User: The target is a DUF5069 domain-containing protein from Poribacteria bacterium: MNIRSPYDQLAGCTWFARIVDKIRRDQEGTLGEVYQEYLCNPSATDGLFLYFFDIDSDDLVDKVCEGLTDEELERWFLGLEEATPEMIRDWNNFGVTLGTKGPRARLKFEEALQTIYSGRDDPDVQTFYDLIDWDEGRFPNPKREQYFA
The starting design is a 92-residue minibinder: METPEEARARRIAERLLEIKDRTESMESRSELLNYPDMRAAYDWLLRQLGKIDAEAPEEELAALLDDVRGVFSVLRRSVYLYEQFGIRLDEQ
What is the site like?

Expert: The target offers a hydrophobic patch, formed by helical residues L48, Y51, F52, M87 and F94. Around it lie the acids D54, E81 and E82, the P42–S43 loop, and R104. The binder faces it mainly with helix 3 and the following loop, plus arginines from helix 1. All structures and binding effects here come from computer modelling, not measurement. Each mutant is compared with the template, the best design so far.

User: The binder's loop residue I87 rests against the target's A105. What does I87W do?

Expert: It is predicted to be harmless. Tryptophan touches the target's R104 as well as A105, while the binder's L81 slips off target L48. This edge seems to accept bulk without rewarding it.

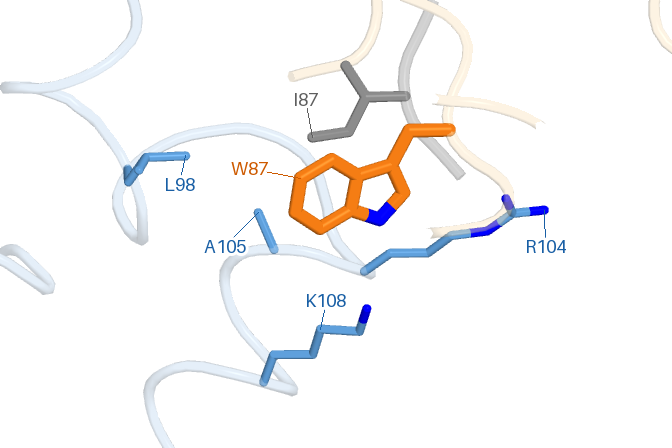
I87W near the target's R104 and A105, with the old side chain gray, the new one orange and target residues blue. In every panel, a dashed line is a polar contact in that particular model; the text counts only contacts that most of the models share.

User: In binder helix 3, S73 hydrogen-bonds to the target's E82. What about S73F?

Expert: That gives a large predicted loss, with no reliable docked arrangement. Phenylalanine cannot donate the hydrogen bond and may be too big for the space.

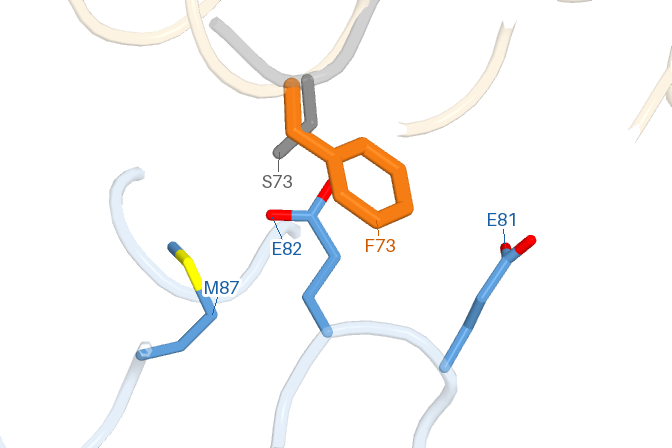
S73F with the target's E81, E82 and M87.

User: L81I changes a helix 3 leucine lying against the target's L48 and F94.

Expert: Predicted binding is about the same. Isoleucine keeps target F94 and trades L48 for F52, while neighboring hydrogen bonds rearrange. Either hydrophobic shape apparently serves.

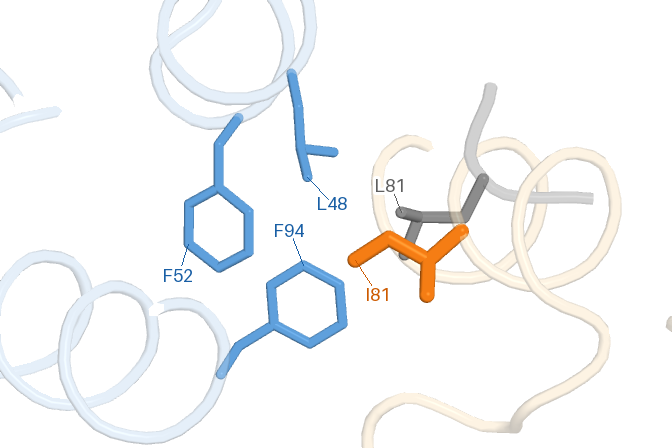
L81I among the target's L48, F52 and F94.

User: The binder's loop residue E91 only grazes target K101 and G102. How does E91R fare?

Expert: It is computed to be unfavorable. Arginine finds no lasting partner, and the binder's Q92 loses target F94 and T97. Positive charge may be unwelcome near the target's K101 and R104.

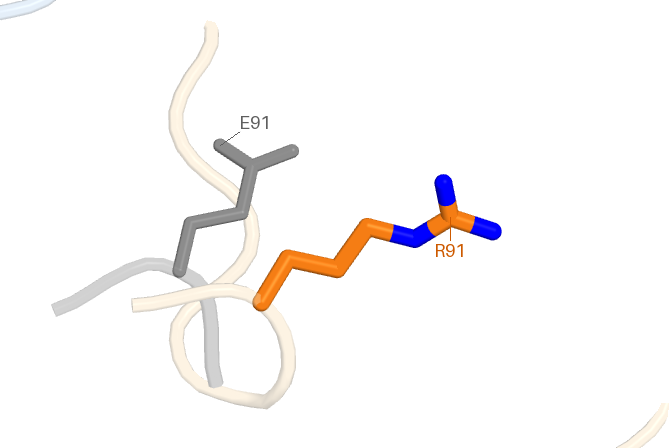
E91R, with the old binder laid onto the new pose and no target residue close enough to draw.

User: Helix 3's Y80 lies against target G47, L48 and Y51 and hydrogen-bonds to the backbone of P42 and G47. And Y80I?

Expert: Predicted binding is weaker. Isoleucine touches only target Y51, and the binder's Q84 loses its bond to target S43. The position probably needs tyrosine's reach and hydroxyl.

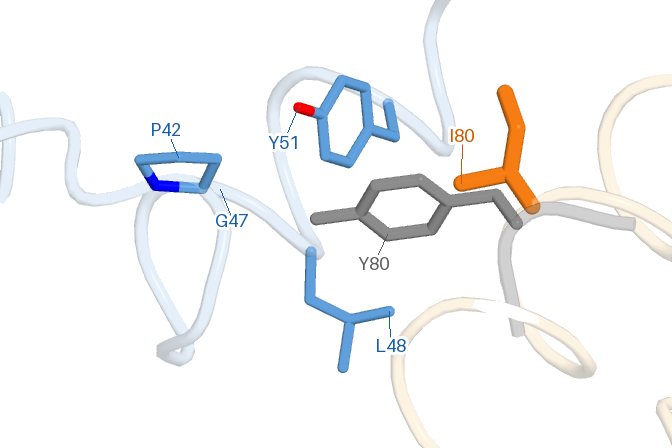
Y80I with the target's P42, G47, L48 and Y51.

User: E83, also in helix 3, has no persistent target contact. Does E83D matter?

Expert: The prediction is essentially unchanged. Aspartate only brushes the target's R104, so shortening this acid likely disturbs little.

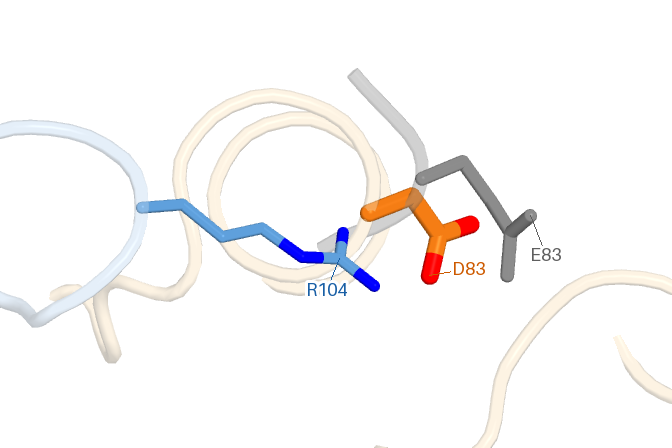
E83D near the target's R104.

User: R22E replaces a helix 1 arginine that forms a salt bridge with the target's D54.

Expert: This is predicted to be very harmful, and the binder has no dependable placement. An attractive pair becomes two acids, which presumably repel.

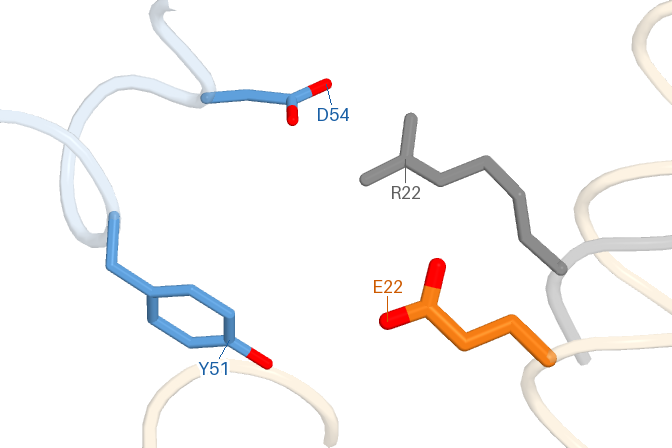
R22E with the target's Y51 and D54.

User: Helix 3's R69 leans on target E81 and forms a salt bridge with it. What happens with R69K?

Expert: There is no clear predicted gain or loss. Lysine scarcely reaches target E81, while the backbone of binder Y82 and E83 bonds to target R104. Those bonds or the retained charge may compensate.

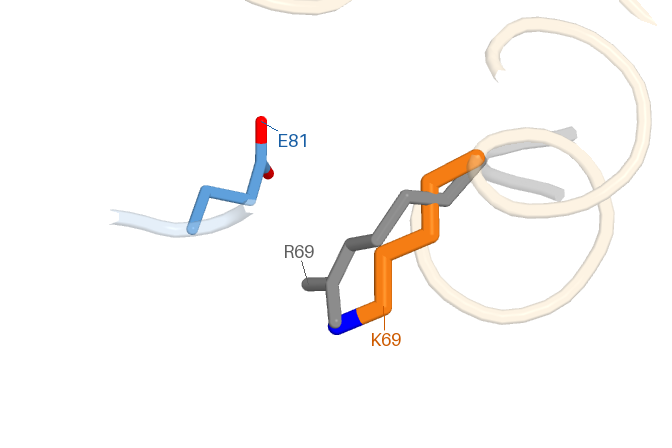
R69K beside the target's E81.

User: R76, in helix 3, contacts target Y51 and D54, bonds to Y51's backbone and forms a salt bridge with E82. What about R76Y?

Expert: It is predicted to diminish binding sharply, leaving no trustworthy pose. Tyrosine probably cannot replace a flexible positive side chain between the target's acids.

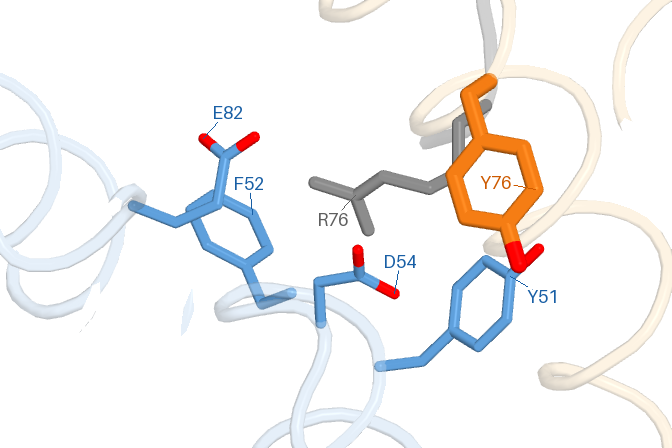
R76Y, laid onto the earlier design's pose, with the target's Y51, F52, D54 and E82.

User: Next door, the binder's R77 lies against target F52 and M87. And R77F?

Expert: That brings a large predicted gain. Phenylalanine nestles among the target's L48, Y51, F52 and F94, although binder L81 lets go of L48. Arginine had no salt bridge here, and an aromatic ring likely suits this oily patch much better. This mutant becomes the template.

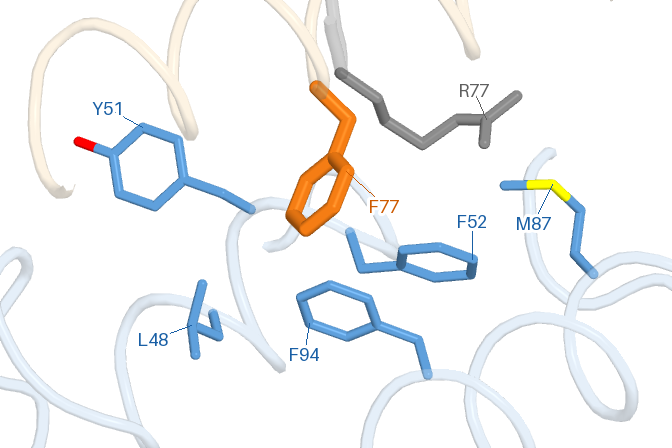
R77F among the target's L48, Y51, F52, M87 and F94.

User: L65, in helix 3, makes no regular contact with the target. What does L65Y do?

Expert: It is predicted to be helpful. Tyrosine hydrogen-bonds to the target's E81, and binder R69 gains a bond to that residue's backbone. A longer side chain with a hydroxyl apparently reaches a partner that leucine cannot. The template now carries R77F and L65Y.

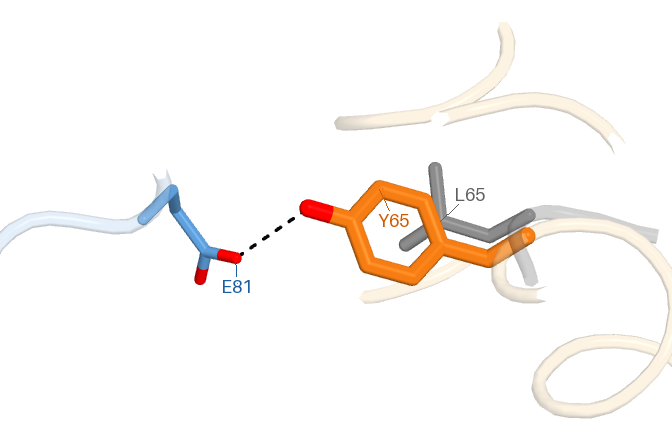
L65Y beside the target's E81.

User: The binder's Y80 now touches target P42, G47, L48 and Y51, bonding to the backbone of all but Y51. How about Y80S?

Expert: The result is a predicted loss. Like isoleucine, serine retains only target Y51, and binder R69 also loses its salt bridge. A hydroxyl alone seems insufficient without the ring that carries it toward the target's backbone.

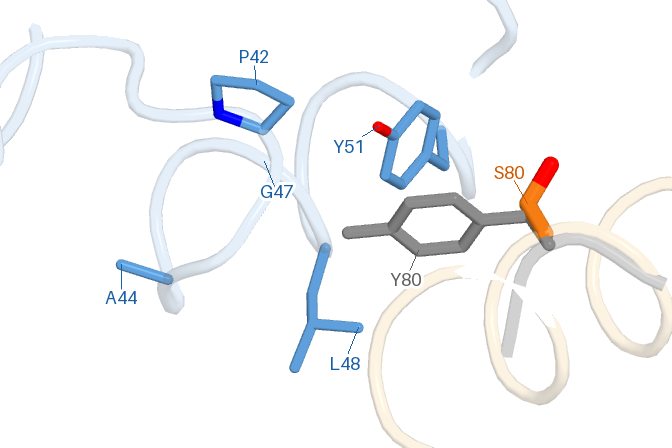
Y80S with the target's P42, G47, L48 and Y51.

User: L89E alters a binder loop residue that sits against the target's F94.

Expert: Predicted binding is far weaker. Glutamate still touches target F94, but binder R69 loses its salt bridge and Y80 loosens. Placing a charge against an aromatic surface is probably costly, even when contact persists.

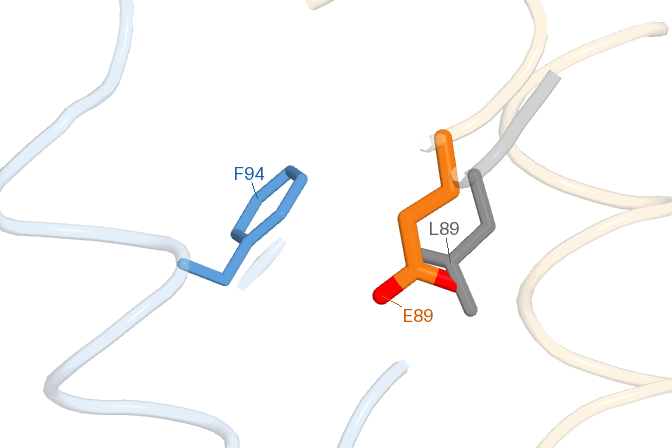
L89E against the target's F94.

User: Helix 3's Q84 hydrogen-bonds to target S43. What is the effect of Q84N?

Expert: It is computed to be strongly unfavorable. Asparagine only skims the target's P42 and S43, and binder R69 and Y80 lose polar contacts too. The amide is the same but one carbon closer to the backbone, so reach appears to matter.

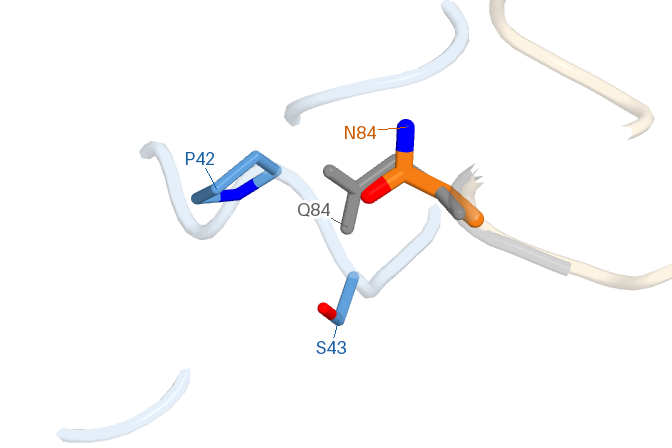
Q84N near the target's P42 and S43.

User: The binder's C-terminal Q92 touches target F94 and L98 and hydrogen-bonds to T97 and F94's backbone. And Q92F?

Expert: It is predicted to boost binding. Phenylalanine gives up the hydrogen bonds but stays against target F94 and L98, while binder L81 leaves F94. Covering this hydrophobic surface with a ring plausibly outweighs those losses. Q92F joins the template.

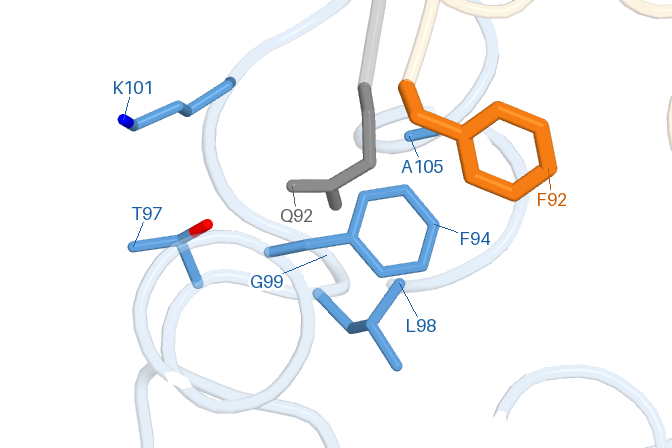
Q92F with the target's F94, T97 and L98.

User: Which design is best overall?

Expert: The one combining L65Y, R77F and Q92F, with a confidently modelled interface and much stronger predicted binding than the start: METPEEARARRIAERLLEIKDRTESMESRSELLNYPDMRAAYDWLLRQLGKIDAEAPEEELAALYDDVRGVFSVLRFSVYLYEQFGIRLDEF

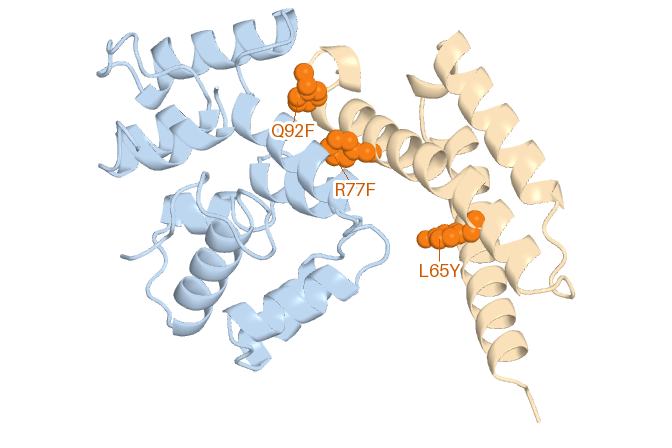
The final complex, with the target pale blue, the binder pale orange and the changed side chains as orange spheres.

User: What does this target want from a binder?

Expert: The predictions favor a hydrophobic center with well-matched polar edges. Binder F77 fills the target's L48, Y51, F52 and F94 patch, while L89 and F92 add nonpolar cover over target F94. Binder Y80 and Q84 supply long hydrogen-bonding side chains that reach the target's P42–L48 stretch.

Along the target's acidic edge, they favor arginines at binder positions 22 and 76, facing D54 and E82, a small hydrogen-bond donor at 73, and tyrosine at 65 for target E81. Binder positions 69, 81, 83 and 87 tolerate the substitutions tried.

The changes to avoid in the binder are charge reversal at 22 or 91, an acid at 89, aromatic replacements at 73 or 76, and shorter side chains at 80 or 84.